# Fitting a minibinder to Plasmodium mitochondrial ribosomal protein S6-2

The binder covers a surface of β-strands and neighbouring loops on Plasmodium mitochondrial ribosomal protein S6-2, where aromatic and aliphatic side chains lie among charged ones.

Target sequence: MVLYESYIALNKHIKKDDVKNLMKNFNFIVNKHNGNIISINDLGWRKFAFCIKKPNVGTFHFGRFYCITFYSNGKSIKDLNEFFHSNTFILRFLNVKMKYRSNFLVAPFSYINE

Starting binder: VRSPREAERRRVRRELIVDVFMNTPDPKDLYRKVRRILRMSDDELIEELRRRLRAGEEDFEEDEDDQ

Computed backbone of the complex, before any changes:
């Protein structure tokens, strides 16, 4: 088991119930791989220095920022990437591997293939 | 719970990562900047925090060069 941090930015149309459901799905994926969420930090509304285009949803300059700290393995990262890519509320995400042998970035799928 | 020093190190590092996440549109640049932050020593993290505090209270009279 390794410590991860997932950084996600959510669009402005997301409601409290949608955040709860997103976090429930996140927790389900982590628990499926025998992991645990350690903390969820709401980092508030923040403005991007650039424009984010989300196909069939719109263009965004603001997002609600969260950092989820959790223990899991690399298989959970694959499932989380699929979940993040399919979720229309998630504008951008980044997964960070914190404590395995050294701190290093776990790239999102699009980041790896581009 | 981690030691107070480790907890503070993670907090400072998180803030730096959020900053580059919001300000770096190119994913390859984001990856590179985050890797640099993850490799910072405790002294480098503390110094970067001190620079941010000074910049927030003073106008930019000094050239910041910590790349």
């Amino acid at each position: 088991m390794v410590l991860y941090e997932s950084y996600i930015a959510l669009n402005k149309h997301i409601k409290k119930d949608d955040v709860k459901n997103l976090m429930k799905n996140f927790n389900f994926i982590v628990n499926k791989h025998n992991g645990n969420i350690i903390s969820i930090n709401d980092l508030g509304w923040r403005k991007f220095a650039f424009c984010i285009k989300k196909p069939n949803v719109g263009t965004f300059h603001f997002g609600r920022f969260y950092c989820i700290t959790f223990y899991s393995n690399g298989k959970s990262i694959k499932d989380l990437n699929e979940f993040f890519h399919s979720n229309t509320f998630i504008l951008r995400f980044l997964n960070v591997k914190m404590k395995y042998r050294s701190n290093f970035l776990v790239a999102p799928f699009s980041y790896i293939n581009e | 719970v981690r030691s107070p020093r480790e907890a503070e190190r993670r907090r400072v590092r998180r803030e730096l990562i959020v900053d580059v996440f919001m300000n770096t549109p190119d994913p390859k640049d984001l990856y590179r900047k985050v890797r640099r932050i993850l490799r910072m020593s405790d002294d480098e993290l503390i110094e970067e925090l001190r620079r941010r505090l000074r910049a927030g209270e003073e106008d930019f009279e000094e050239d910041e060069d910590d790349q």

All structures and binding effects here are computed estimates that only experiments could confirm. Each design is compared with the baseline, the best design so far. Residues belong to the binder unless labelled as the target's.

## Margins of the two contact helices

Q: Arg10 and Glu15 graze target Leu3 and Arg46 respectively, and Asn23 rests on target Ala49. How does a design with R10I, E15M and N23T, all in helix 1, compare?

A: It is predicted to bind much like the baseline, which stays. The binder shifts, Ile10 meets target Phe104, Met15 has no lasting partner, and Thr23 keeps the alanine contact.

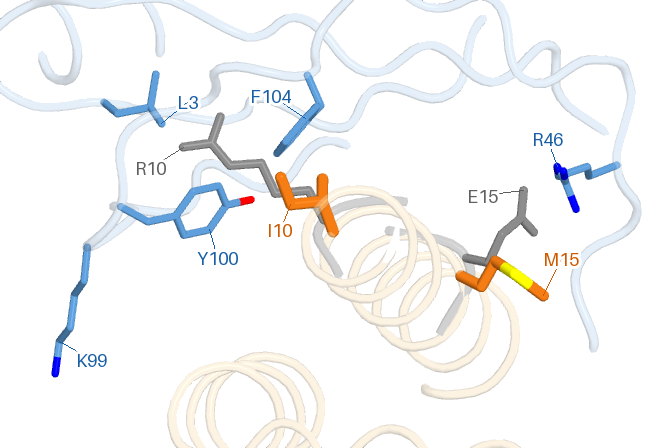
R10I and E15M near target Leu3, Arg46 and Phe104, with old side chains gray, new ones orange and target residues blue. Here and below, any dashes link polar atoms that lie close in one sampled model; the discussion ignores those that don't recur across predictions.

Q: Arg2 has no regular partner, while Leu30 in helix 2 brushes target Arg92 and Leu94. How do R2Q and L30V change affinity?

A: Predicted affinity hardly moves, so neither is kept. Gln2 stays free, and Val30 finds target Ile112, perhaps trading one minor contact for another.

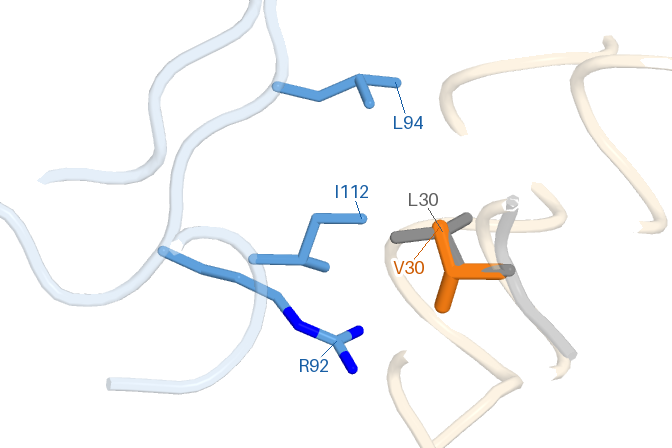
L30V with target Arg92, Leu94 and Ile112.

Q: Does R10H, replacing the arginine that skims target Leu3, outperform the baseline?

A: No, modelled binding is on par, and the swap is dropped. His10 only grazes target Leu105, and a new salt bridge from Arg13 to target Glu5 brings no evident benefit.

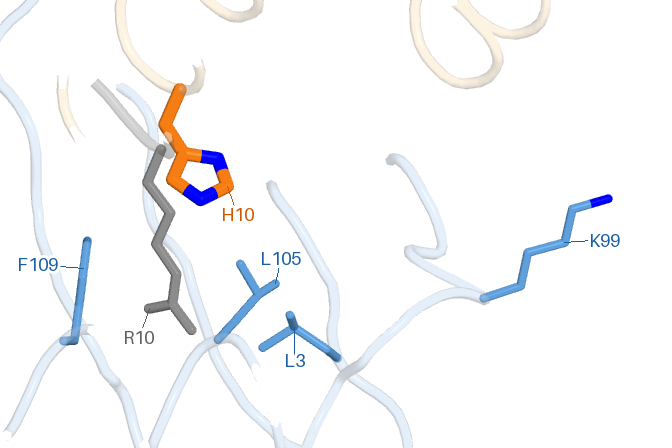
R10H with target Leu3, Lys99, Leu105 and Phe109.

Q: Glu15 lightly touches target Arg46, as Val34 does target Leu94, Val96 and Leu105. What do E15D and V34I do to the complex's strength?

A: Nothing notable is predicted, and the baseline stands. Asp15 lacks a partner, while Ile34 settles against target Leu94, possibly too small an addition to matter.

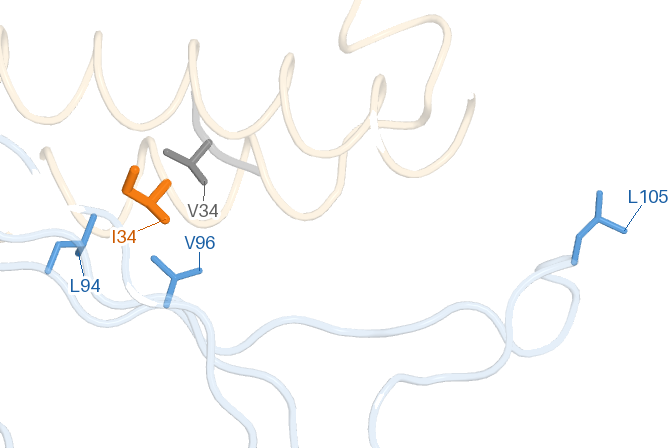
V34I with target Leu94, Val96 and Leu105.

## The hydrophobic strand surface

Q: Phe21 lies against target Phe65, Arg92, Phe93 and Leu94, and its backbone hydrogen-bonds to that arginine. True or false: F21M makes binding worse.

A: False; predicted binding improves, and this becomes the baseline. Met21 keeps those contacts and adds target Tyr7, although the binder shifts and Asn23 loosens from target Ala49. A flexible hydrophobic chain probably fits among these aromatics better than a rigid ring.

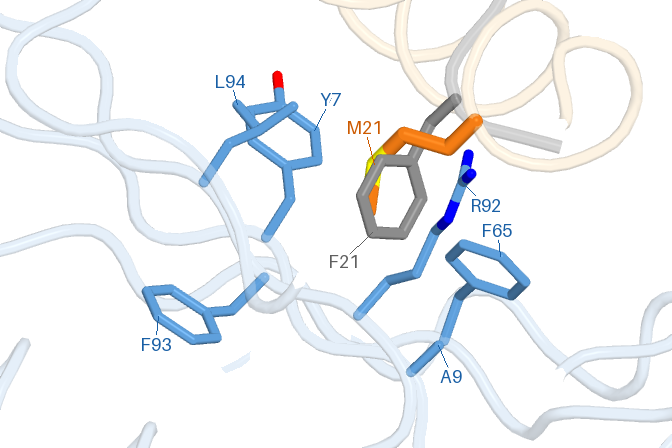
F21M with target Tyr7, Phe65, Arg92, Phe93 and Leu94.

Q: Ile17 now contacts target Tyr7 and Leu94. Is I17M a gain-of-binding swap?

A: No, it is computed to be neutral and is left out. Met17 holds only the tyrosine, Val18 trades target Tyr7 for target Leu43, and Asn23 regains target Ala49. These changes may cancel.

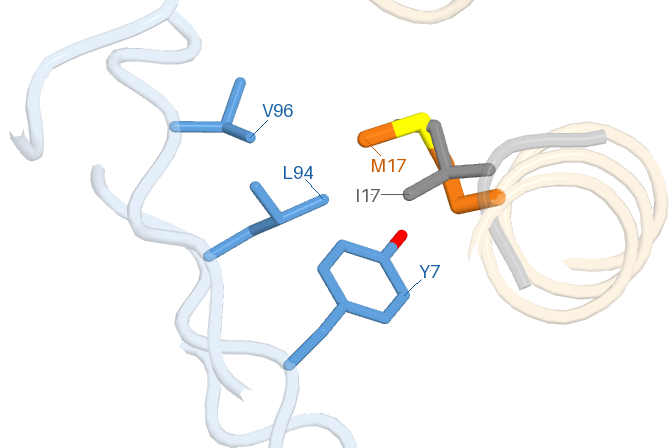
I17M with target Tyr7, Leu94 and Val96.

Q: In helix 2, Tyr31 leans on target Leu105, and Leu38 on target Val96, Asn103, Phe104 and Leu105. How does a design with Y31K and L38P bind?

A: About as well as the baseline in the prediction, so neither is adopted. Lys31 skims target Leu94, and Pro38 contacts target Val96 and Met98. Proline usually strains a helix, but repositioning of the binder may compensate.

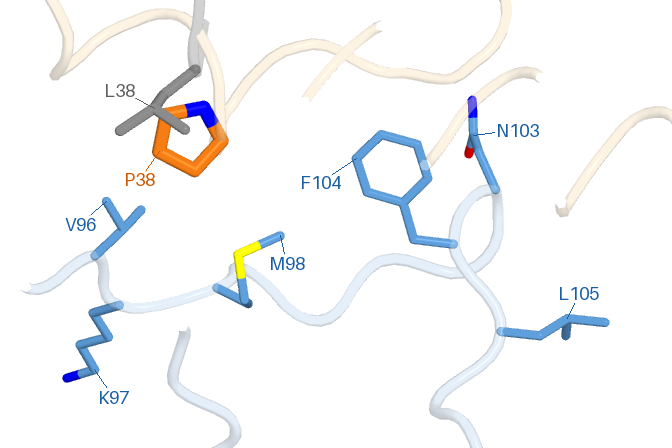
L38P with target Val96, Met98, Asn103, Phe104 and Leu105.

## Around the target's charged side chains

Q: Arg10 now has no stable contact, and Glu15 forms a salt bridge with target Arg46. How do R10I and E15M change affinity?

A: The computed affinity stays similar, and so the baseline remains. Neither new residue engages the target, though Arg14 gains a hydrogen bond to target Thr69. The lost salt bridge appears dispensable.

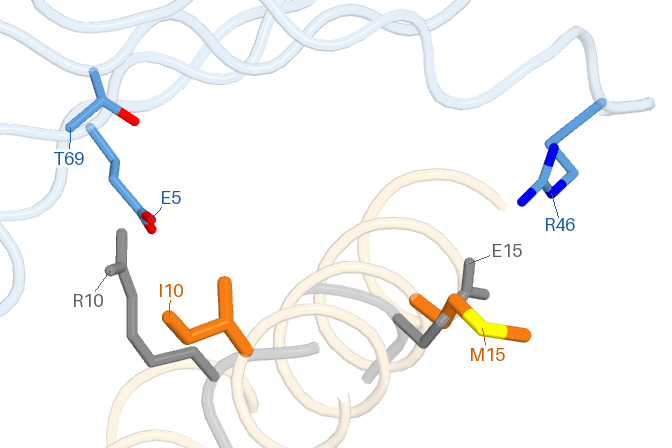
E15M and R10I with target Glu5, Arg46 and Thr69.

Q: Arg10 is free, Leu30 rests on target Arg92 and Phe109, and Tyr31 on target Leu105. Do R10Y, L30E and Y31R beat the baseline?

A: No, predicted binding is level, and all are dropped. Tyr10 hydrogen-bonds to target Glu5 and touches target Leu105, Glu30 pairs with target Arg92 and touches target Leu94, and Arg31 meets target Tyr111. The polar bonds may merely repay the cost of shedding water.

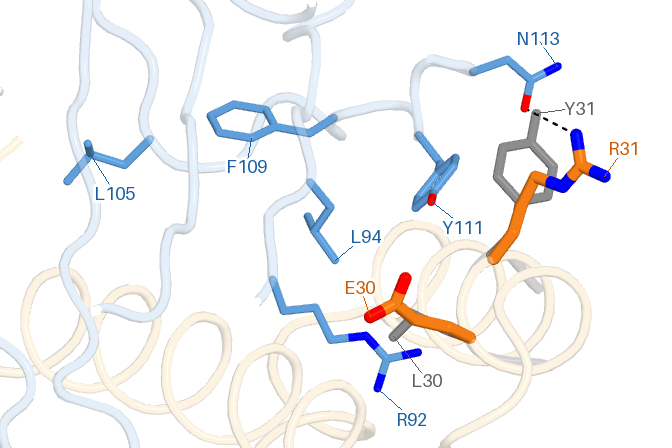
L30E and Y31R with target Arg92, Leu94, Leu105, Phe109 and Tyr111.

Q: Arg14 forms a salt bridge with target Glu5 and lies along target Tyr7 and Cys67. What does R14Y do to the complex?

A: Its modelled strength barely changes, so arginine stays. Tyr14 loses the bridge but keeps the packing, adds target Leu43 and hydrogen-bonds to target Asn41, plausibly an even exchange.

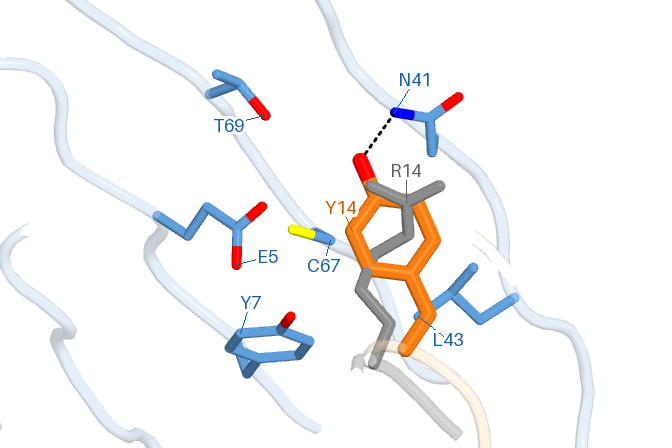
R14Y with target Glu5, Tyr7, Asn41, Leu43 and Cys67.

Q: Arg14 has those same partners, Met21 sits among the target's aromatics, and Leu30 contacts target Arg92 and Phe109. True or false: with R14I, M21Y and L30V, the binder falls behind the baseline.

A: True, it is predicted to bind less well and is discarded. Ile14 exchanges the salt bridge for target Leu43, and Val30 only grazes target Arg92. Tyr21 hydrogen-bonds to the target backbone but loses target Tyr7 and Leu94. Restoring a ring here is a plausible cause, though the swaps are not separated.

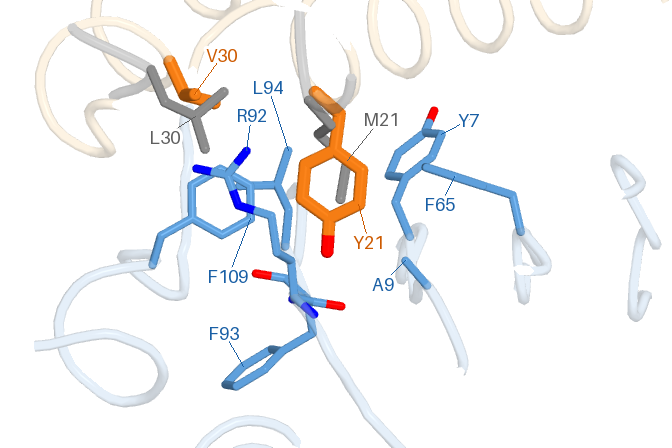
M21Y and L30V with target Tyr7, Phe65, Arg92, Phe93, Leu94 and Phe109.

Q: Does R14L alone, replacing the arginine paired with target Glu5, count as a gain of binding?

A: No, the prediction is neutral, and Arg14 remains. Leu14 nestles against target Tyr7, Leu43 and Cys67, suggesting that hydrophobic packing can stand in for the charge pair.

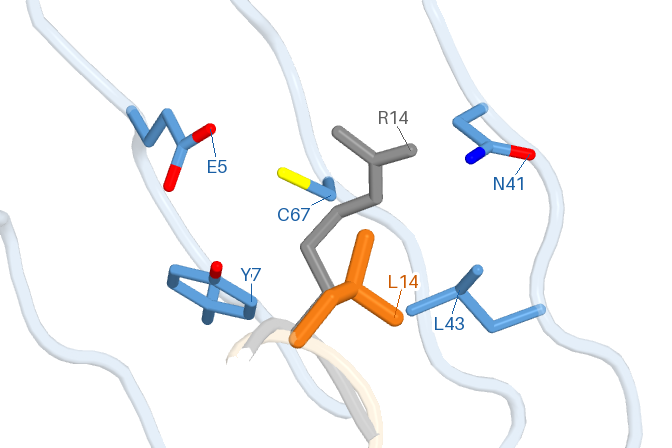
R14L with target Glu5, Tyr7, Leu43 and Cys67.

## The end of helix 1 and its loop

Q: Arg9 is free, and Asn23 brushes target Ala49 and Phe50. Met22 contacts target Arg46 and Phe65 and shares a backbone hydrogen bond with target Ala49. How does a design with R9A, M22A and N23S bind?

A: More tightly, by prediction, and all three enter the baseline. Ala22 keeps the backbone bond and meets target Phe48, while Val18 gains target Leu43. Ala9 and Ser23 add no contacts. A smaller residue 22 may seat the helix better, but no swap can be credited alone.

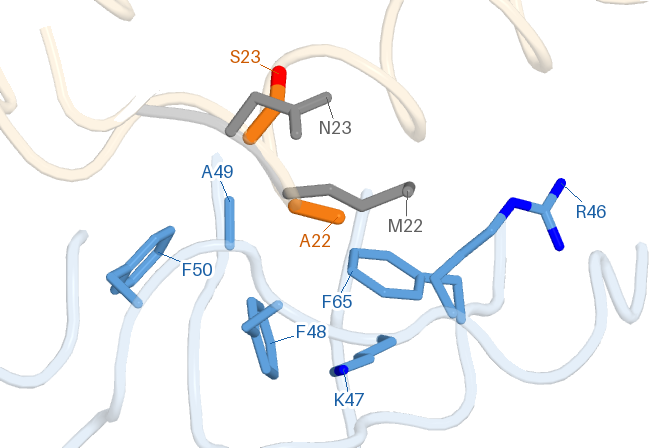
M22A and N23S with target Arg46, Phe48, Ala49, Phe50 and Phe65.

Q: Arg2 is free, Glu15 pairs with target Arg46, and the Thr24 backbone hydrogen-bonds to target Arg92. How do R2P, E15M and T24K change affinity?

A: They are expected to raise it and are carried forward. Lys24 keeps the backbone bond, Pro2 and Met15 have no stable partners, and Ala22 gains target Arg46. These contacts do not clearly explain the improvement.

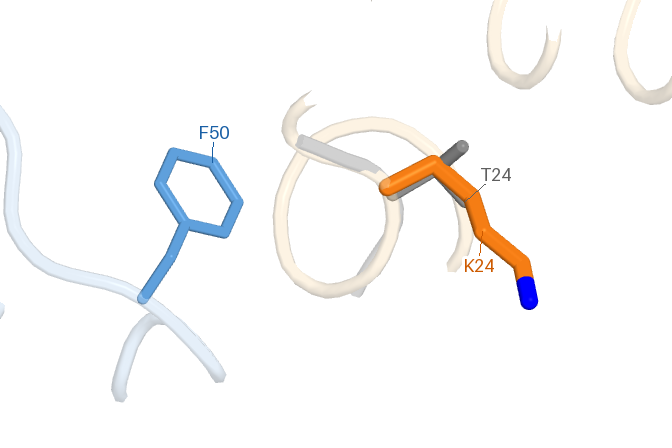
T24K beside target Phe50.

Q: Arg13 forms a salt bridge with target Glu5, Ser23 skims target Ala49 and Phe50, and Arg35 lies on target Leu105. Do R13W, S23E and R35N outperform the baseline?

A: No, predicted binding is far weaker, and none is kept. Trp13 contacts target Met98 instead, Glu23 still only skims, and both Asn35 and Tyr31 lose target Leu105 as the binder shifts. Losing the bridge and helix 2 packing together may be responsible.

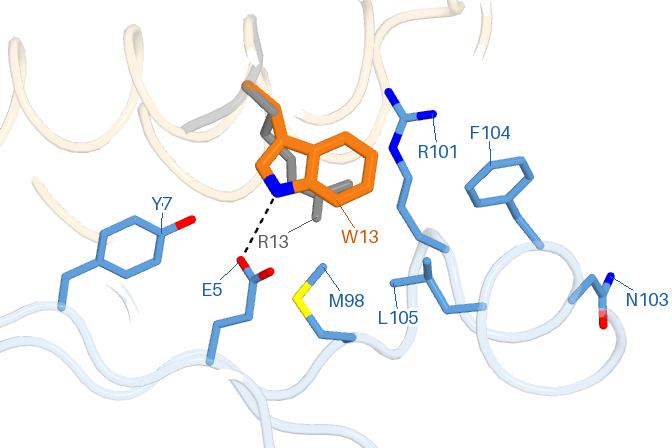
R13W with target Glu5, Tyr7, Met98 and Leu105.

## The helix faces and their surroundings

Q: Neither Arg10 nor Asp43, in helix 3, steadily touches the target. What do R10I and D43H do to the complex?

A: They strengthen it in the model and join the baseline. Ile10 reaches target Leu105, while His43 stays free. The binder shifts, with Arg13 and Arg14 gaining hydrogen bonds to target Tyr7 and Thr69 respectively. Tyr31 moves from target Leu105 to target Leu94, and Ile17 and Leu38 shed some packing. Earlier designs containing R10I are neutral, so the benefit may depend on D43H or the intervening swaps.

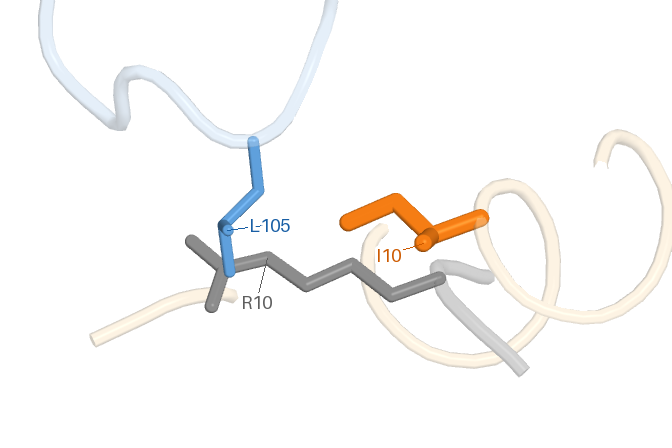
R10I beside target Leu105.

Q: Val18 sits against target Tyr7, Leu43, Arg46 and Phe65. True or false: V18A weakens binding.

A: False; computed binding is about equal, and valine stays. Ala18 retains only target Arg46 and Phe65, but new contacts from Glu6 to target Phe104 and Ala22 to target Phe65 may compensate.

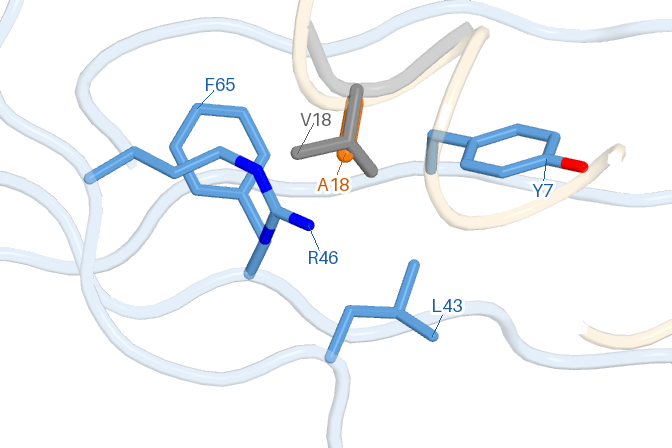
V18A with target Tyr7, Leu43, Arg46 and Phe65.

Q: Pro27 in helix 2 grazes target Glu114, while Glu47 in helix 3 and Asp66 in the tail lack partners. Do P27D, E47A and D66K give a gain of binding?

A: No, a loss is predicted, so the baseline stands. Asp27 forms a salt bridge with target Arg92, and the others stay free. The contacts do not explain the loss, though proline may help shape the start of helix 2.

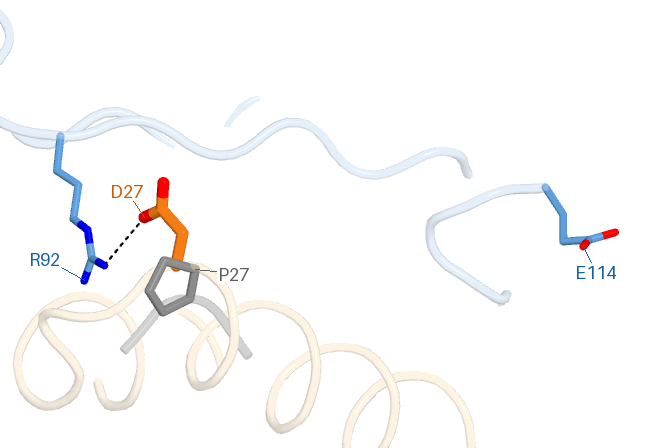
P27D with target Arg92 and Glu114.

## The whole interface

The best design carries R2P, R9A, R10I, E15M, F21M, M22A, N23S, T24K and D43H. It is predicted to bind far better than the start, with a confidently modelled interface.

Final binder: VPSPREAEAIRVRRMLIVDVMASKPDPKDLYRKVRRILRMSDHELIEELRRRLRAGEEDFEEDEDDQ

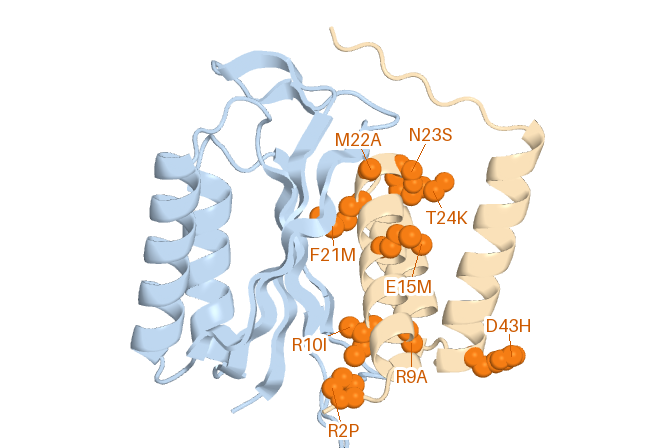
The final complex, with the target pale blue, the binder pale orange and side chains that differ from the start as orange spheres.

The predictions favor a helix laid across the target's strands, with flexible, hydrophobic Met21 against target Tyr7, Phe65, Phe93 and Leu94, the only improvement traced to a single swap. Ile17 and Val18 extend that packing but tolerate some change, and position 14 accepts arginine, tyrosine or leucine. Backbone hydrogen bonds from residues 21, 22, 24 and 25 hold target Arg92 and Ala49, while Tyr31, Val34 and Leu38 cover the hydrophobic surface around target Leu94 and Val96.

Less certainly, because the swaps come in groups, the predictions favor a small residue at 22, isoleucine at 10, arginine at 13 facing target Glu5, and proline at 27. They argue against an aromatic ring at 21, against removing the Arg13 and Arg35 contacts together, and against assuming that an extra salt bridge will tighten the complex.